# Side-chain choices in a minibinder for an HhH-GPD domain protein

The target is an HhH-GPD domain-containing protein from the TACK group of archaea, or possibly one domain of it.

Target sequence: MDKPDYLVWSRKYDKAYGWQAQRERELGAKFRKNKALSCKDLAAVVEWKFKDDSEKKTRALELVNRNSEEKVQRITSQILSLPNADDAYRLNCLTTLEGISPVLASVILTFFDPHNYGIFDLAIWKSLLGNAPPGLYTPQNYIRLLQALRKTAAKHNLDARTIDKALYKKNVDEAS

Starting binder, 64 residues: MKVVIGDVELEVPDDPESRAKDVDAKIDLLRKKFSNEKYIKAFAEAVKKGAQSFEFNGERYWPI

At one end of the site, target helices present Glu55, Lys56, Arg59 and Leu63. At the other, a target loop runs from Gly130 through Pro134 and Gly135 to Tyr137 and Thr138. The binder's first strand reaches both regions, while its Trp62 lies against target Thr95, Ser101, Pro102 and residues 137 to 139.

All structures and changes in binding here come from computation, not experiment. Each candidate carries substitutions in the binder and is compared with the baseline, the best design so far.

## Candidate 1

Problem: What follows from changing tyrosine 39 to aspartate in the binder's second helix?

Solution: Predicted affinity decreases sharply. Tyr39 rests against target Pro134 and Gly135, whereas the candidate cannot be placed reliably on the target. A short, charged side chain is probably a poor cover for this uncharged patch.

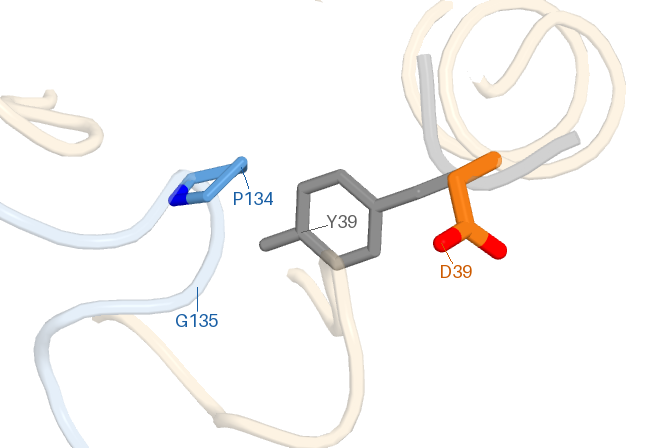
Tyrosine 39 (gray) to aspartate (orange), overlaid on the earlier pose, with target Pro134 and Gly135 in blue. Throughout, dashed lines are the polar contacts of just the one model drawn; only those that persist from model to model count as bonds in the text.

## Candidate 2

Problem: How does the binder fare with aspartate 7 to glutamine and arginine 60 to methionine?

Solution: Predicted affinity is lower. Loop residue Asp7 hydrogen-bonds to the backbone of target Ala132, while Gln7 only lies against target Asn131. Position 60, in the fourth strand, grazes target Thr138 either way. The lost bond may matter, but the substitutions are not tested separately.

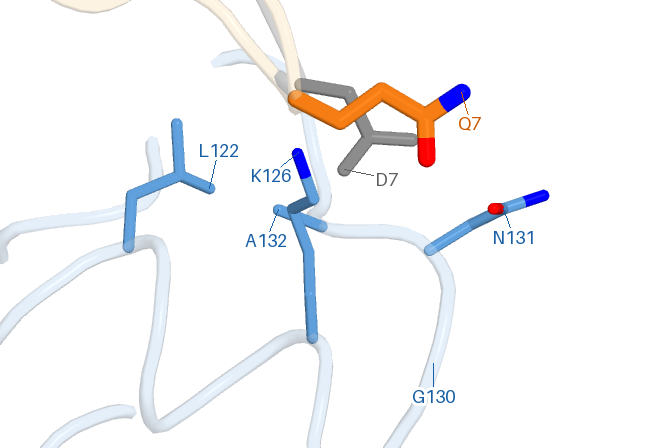
Aspartate 7 to glutamine, near target Lys126, Asn131 and Ala132.

## Candidate 3

Problem: What is the effect of tyrosine 39 to phenylalanine?

Solution: Predicted affinity increases, and Phe39 joins the baseline. Both rings contact target Pro134 and Gly135, so the contacts alone do not explain the gain. Taken with the aspartate result, it suggests that this patch suits a nonpolar ring and has no use for the hydroxyl.

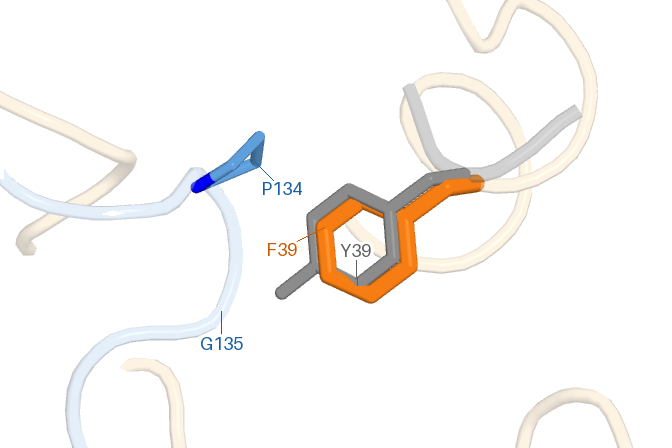
Tyrosine 39 to phenylalanine, beside target Pro134 and Gly135.

## Candidate 4

Problem: What happens with isoleucine 5 to methionine, aspartate 7 to tyrosine, phenylalanine 34 to threonine and glutamate 59 to leucine?

Solution: Predicted affinity is much lower, and no dependable complex emerges. In the baseline, binder Ile5 and Phe34 both touch target Pro134, Asp7 bonds to target Ala132, and Glu59 brushes target Gln140. Disturbing three contacts with one loop plausibly loosens it, though no single substitution can be blamed.

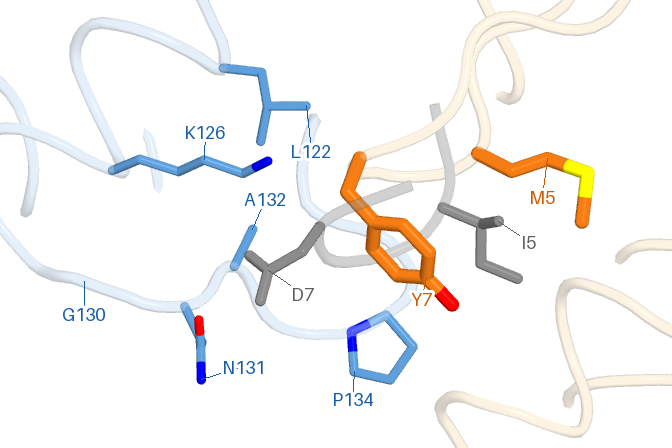
Aspartate 7 to tyrosine and isoleucine 5 to methionine, with target Asn131, Ala132 and Pro134.

## Candidate 5

Problem: What comes of pairing valine 4 to leucine with alanine 51 to glycine?

Solution: The pair decreases predicted affinity. In the first strand, Leu4 keeps valine's contact with target Tyr137 and adds Leu136, while loop residue 51 gives up a faint contact with target Arg59. Elsewhere, binder Gly6 loses a backbone hydrogen bond to target Pro133, and binder Met1 and Asp7 part from target Glu55 and Asn131, respectively. The larger leucine may displace the strand.

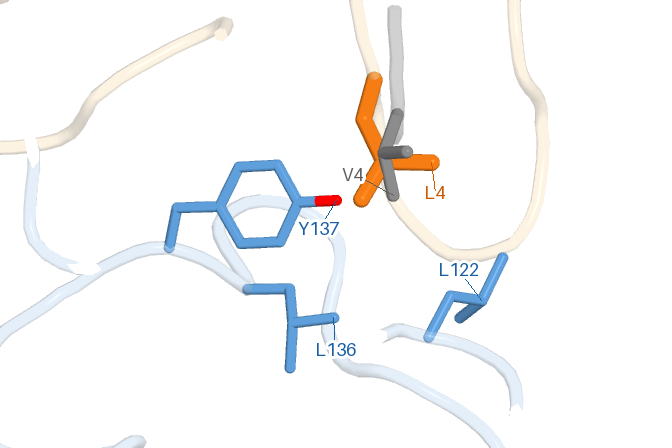
Valine 4 to leucine, among target Leu122, Leu136 and Tyr137.

## Candidate 6

Problem: How do aspartate 7 to valine and phenylalanine 39 to lysine affect the design?

Solution: Predicted affinity decreases greatly, and the binding arrangement becomes uncertain. Valine's side chain cannot hydrogen-bond to target Ala132, and lysine brings a charge where a ring covered target Pro134 and Gly135. Either could account for the loss.

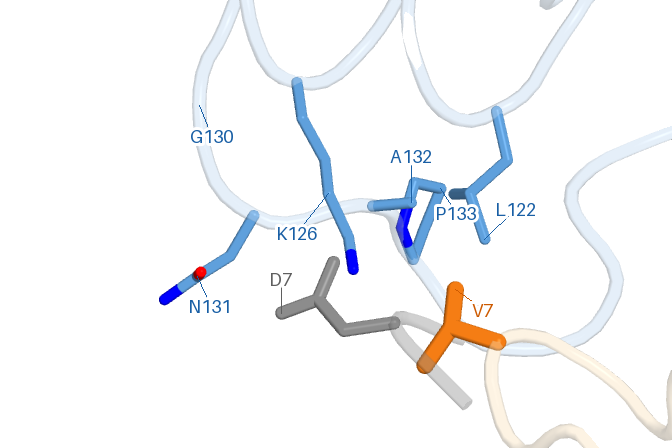
Aspartate 7 to valine, near target Asn131, Ala132 and Pro133.

## Candidate 7

Problem: What if one binder loop takes both glycine 6 to valine and aspartate 7 to lysine?

Solution: Predicted affinity is far lower, with no trustworthy placement of the binder. Gly6 normally makes backbone hydrogen bonds with target Pro133 and Pro134. Branched valine may forbid the backbone shape they require, while lysine reverses the charge of the binder residue facing target Ala132.

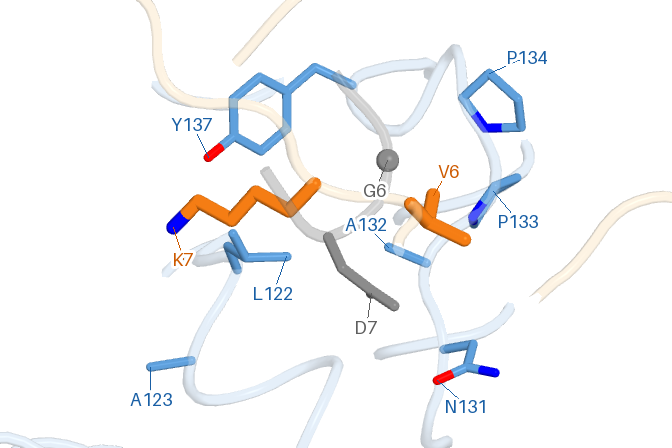
Glycine 6 to valine and aspartate 7 to lysine, overlaid on the earlier pose by target Ala132, Pro133 and Pro134.

## Candidate 8

Problem: What results from lysine 2 to tryptophan, aspartate 14 to histidine, alanine 51 to tryptophan and tyrosine 61 to leucine?

Solution: Predicted affinity decreases. Binder position 2 keeps its backbone hydrogen bond to target Lys56 but loses the one to Asp53. The other three retain their target partners: Glu55 for position 14, Arg59 marginally for 51, and Gly135 and Thr138 for 61. Binder Met1 leaves target Glu55, and binder Glu59 replaces Trp62 against target Thr138. These scattered changes point to no single cause.

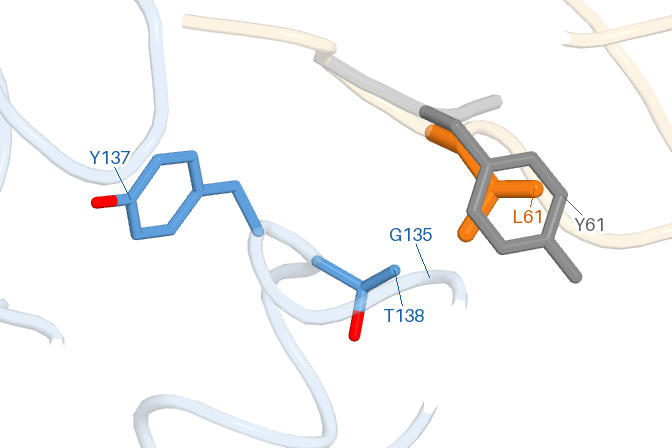
Tyrosine 61 to leucine, with target Gly135, Tyr137 and Thr138.

## Candidate 9

Problem: How does the design respond to methionine 1 to isoleucine, valine 4 to proline, aspartate 7 to proline and glycine 50 to leucine?

Solution: There is a large decrease in predicted affinity, and the complex cannot be modelled with confidence. In the baseline, Met1 lies across target Glu55, Lys56 and Arg59, Val4 meets target Tyr137, and the Gly50 backbone bonds to target Arg59. Proline lacks an amide hydrogen and restricts the backbone, so two of them could distort the first strand and its loop.

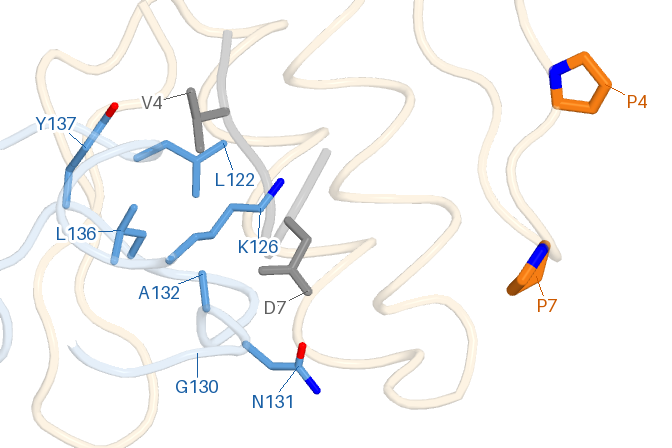
Valine 4 to proline and aspartate 7 to proline, overlaid on the earlier pose near target Ala132, Leu136 and Tyr137.

## Candidate 10

Problem: What does phenylalanine 34 to methionine do in its loop?

Solution: Predicted affinity is lower. Met34 still touches target Pro134, but binder Ile5 no longer does, and Gly6 loses its bond to target Pro133. Binder Met1 also leaves target Glu55, although Asp7 reaches target Lys126. The rigid ring may support its neighbours better than a flexible chain does.

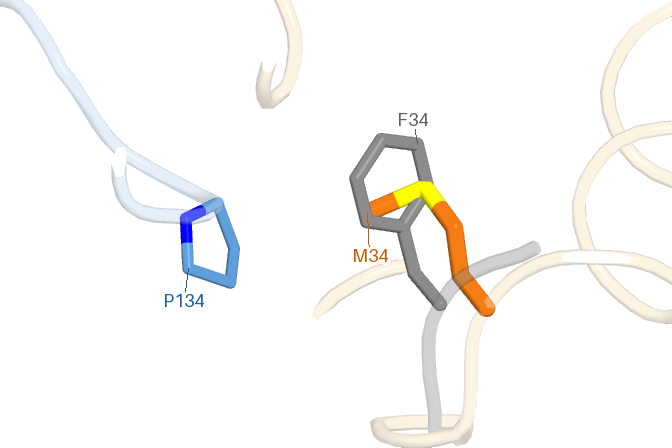
Phenylalanine 34 to methionine, beside target Pro134.

## Candidate 11

Problem: What follows from isoleucine 5 to phenylalanine together with isoleucine 64 to phenylalanine?

Solution: Predicted affinity is higher, and both substitutions enter the baseline. At the binder's C-terminus, Phe64 keeps the contact with target Lys56 and adds target Phe50. Phe5 stays on target Pro134, from which binder Phe34 withdraws, and Asp7 trades target Asn131 and Ala132 for Lys126. The new aromatic pairing is an appealing explanation, but its contribution is not isolated.

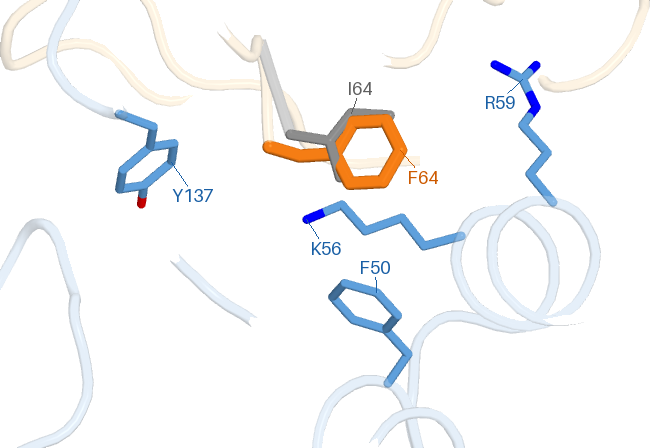
Isoleucine 64 to phenylalanine, with target Phe50, Lys56, Arg59 and Tyr137.

## Candidate 12

Problem: What happens with methionine 1 to tyrosine, valine 4 to threonine, glutamine 52 to glutamate and tyrosine 61 to histidine?

Solution: Predicted affinity increases, so all four are carried forward. Tyr1 covers target Glu55, Lys56 and Arg59 as methionine did, and adds a backbone hydrogen bond to Glu55. Thr4, similar to valine in size but bearing a hydroxyl, gives up target Leu122 and Leu136 and hydrogen-bonds to Tyr137.

Glu52 retains contact with target Leu63 and a bond to the Gly99 backbone, while His61 keeps target Thr138 but not Gly135. Binder Asp14 gains a salt bridge with target Arg59. Together, the new polar contacts may outweigh losses such as the bond from binder Gly6 to target Pro133.

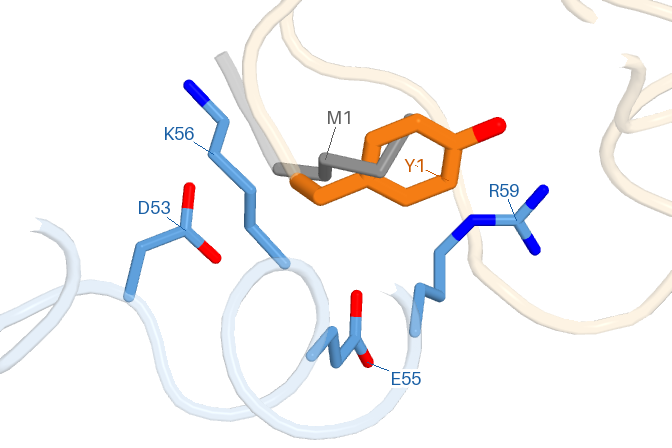
Methionine 1 to tyrosine, with target Asp53, Glu55, Lys56 and Arg59.

## Candidate 13

Problem: What is the effect of phenylalanine 5 to tyrosine?

Solution: The substitution decreases predicted affinity. The ring still meets target Pro134, while farther away binder Phe64 loses a backbone bond to target Ser101 and Trp62 regains target Thr138. As at position 39, a hydroxyl near this proline may shed water without finding a partner.

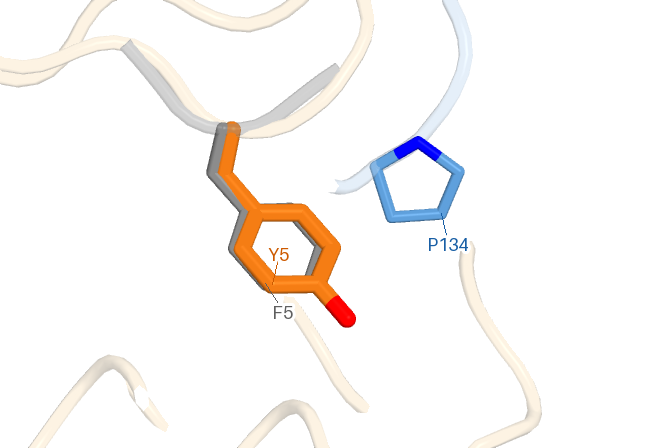
Phenylalanine 5 to tyrosine, beside target Pro134.

## Candidate 14

Problem: How does the binder fare with tryptophan 62 to serine in its final loop?

Solution: Predicted affinity is far lower, and no convincing bound structure remains. Trp62 nestles among target Thr95, Ser101, Pro102, Tyr137 and Pro139, with a backbone hydrogen bond to Tyr137. Serine is probably too small to fill that space, which suggests that the indole is an anchor.

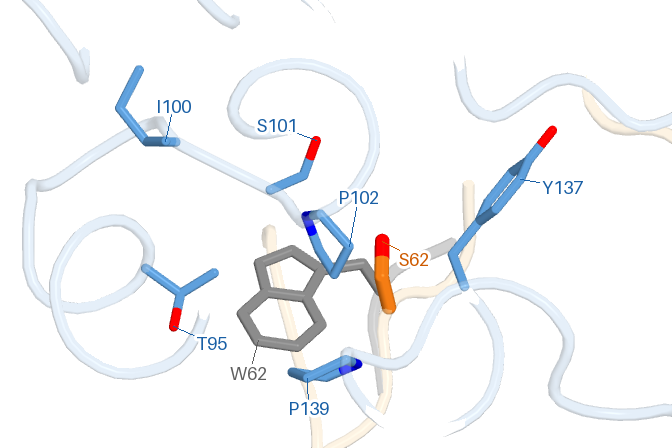
Tryptophan 62 to serine, overlaid on the earlier pose among target Thr95, Pro102, Tyr137 and Pro139.

## Candidate 15

Problem: What results from tyrosine 1 to methionine, threonine 4 to arginine, glutamate 52 to serine and histidine 61 to glutamate?

Solution: Predicted affinity decreases steeply, leaving the binder's position unresolved. Long arginine may not fit where threonine bonds to target Tyr137, serine may fall short of target Leu63, and rings disappear from binder positions 1 and 61. These effects cannot be separated.

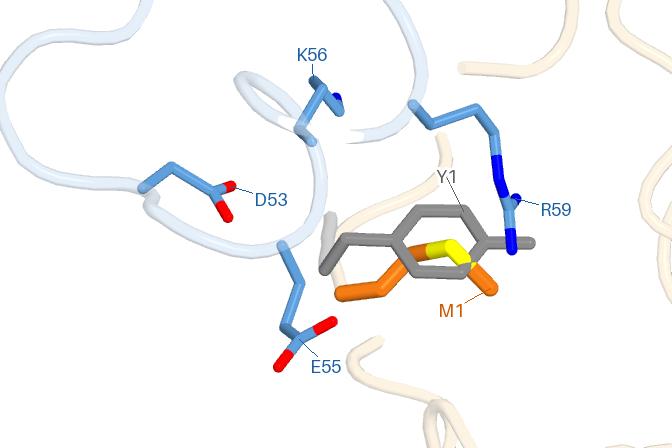
Tyrosine 1 to methionine, near target Glu55, Lys56 and Arg59.

## Candidate 16

Problem: What if tyrosine 1 to methionine is paired with glutamate 59 to lysine?

Solution: Predicted affinity is much lower. Met1 only skims target Glu55 and Arg59, and binder Lys59 loses glutamate's contact with target Thr138. Also lost are the binder's Asp14 salt bridge, its Lys2 bond to target Asp53 and its Phe64 contact with target Phe50. Since methionine served in earlier baselines, the charge reversal may share responsibility.

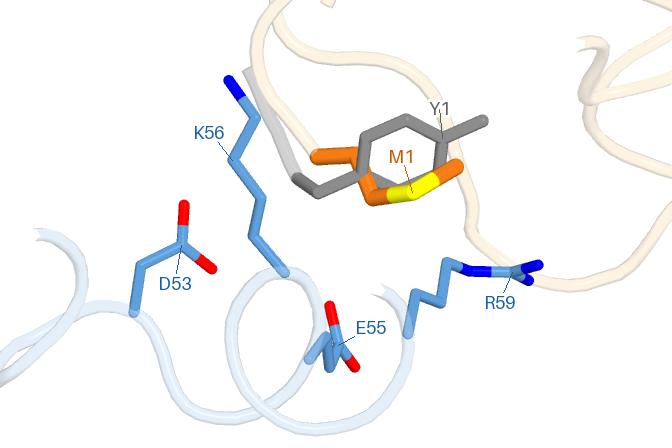
Tyrosine 1 to methionine, with target Asp53, Glu55, Lys56 and Arg59.

## Candidate 17

Problem: What comes of threonine 4 to isoleucine with asparagine 36 to glutamine?

Solution: Predicted affinity decreases greatly, and no reliable complex is found. Isoleucine adds bulk and removes the hydroxyl beside target Tyr137, while glutamine lengthens a binder loop residue resting on target Pro134. Crowding at either spot is possible.

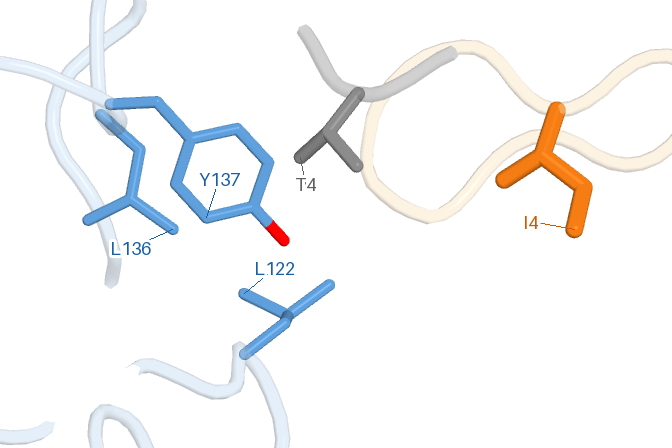
Threonine 4 to isoleucine, overlaid on the earlier pose by target Leu122, Leu136 and Tyr137.

## Candidate 18

Problem: How does the design respond to glutamate 9 to arginine, valine 12 to isoleucine, aspartate 14 to tyrosine and glutamate 59 to serine?

Solution: Predicted affinity is far lower. In the second strand, Arg9 gains a salt bridge with target Asp121, but Tyr14 cannot keep the one with target Arg59. Ile12 and Ser59 make no lasting contact, and binder Tyr1 loses its hold on target Glu55 and Arg59. The new bridge apparently fails to offset these losses.

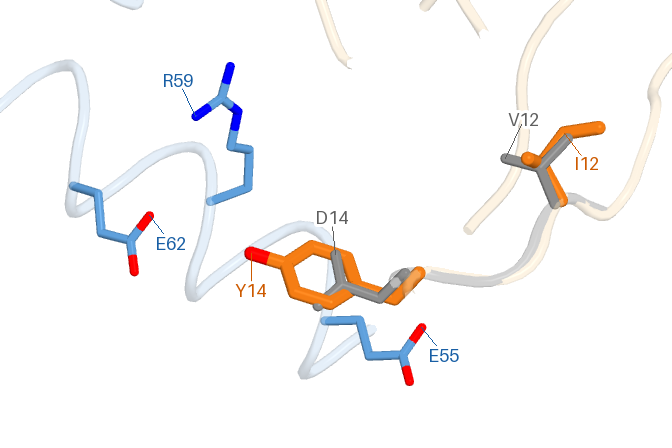
Aspartate 14 to tyrosine and valine 12 to isoleucine, near target Glu55, Arg59 and Glu62.

## What the predictions favor

The best design is candidate 12, which includes the substitutions of candidates 3 and 11. Its interface is modelled confidently, and its predicted affinity is far higher than that of the starting binder.

Final sequence: YKVTFGDVELEVPDDPESRAKDVDAKIDLLRKKFSNEKFIKAFAEAVKKGAESFEFNGERHWPF

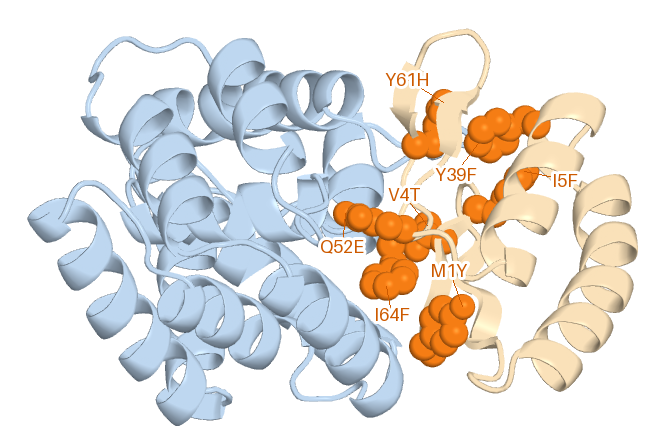
The final complex, with the target in pale blue, the binder in pale orange and side chains that differ from the start as orange spheres.

The predictions favor aromatic side chains at the heart of this interface. Single substitutions support tryptophan at binder position 62, between target Pro102 and Tyr137, and phenylalanine at binder positions 5, 34 and 39, around target Pro134. Combined substitutions give less direct support for binder Tyr1 and Phe64 near target Lys56, and for small, hydrogen-bonding Thr4 beside target Tyr137. They also favor keeping binder Gly6 and Asp7 along the target loop, Asp14 opposite target Arg59, and Glu59 by target Thr138.

The predictions argue against charges or hydroxyls at binder positions 5 and 39 where these were tried, and against shrinking Trp62. More tentatively, they discourage bulk at position 4 and proline in the first strand or its loop.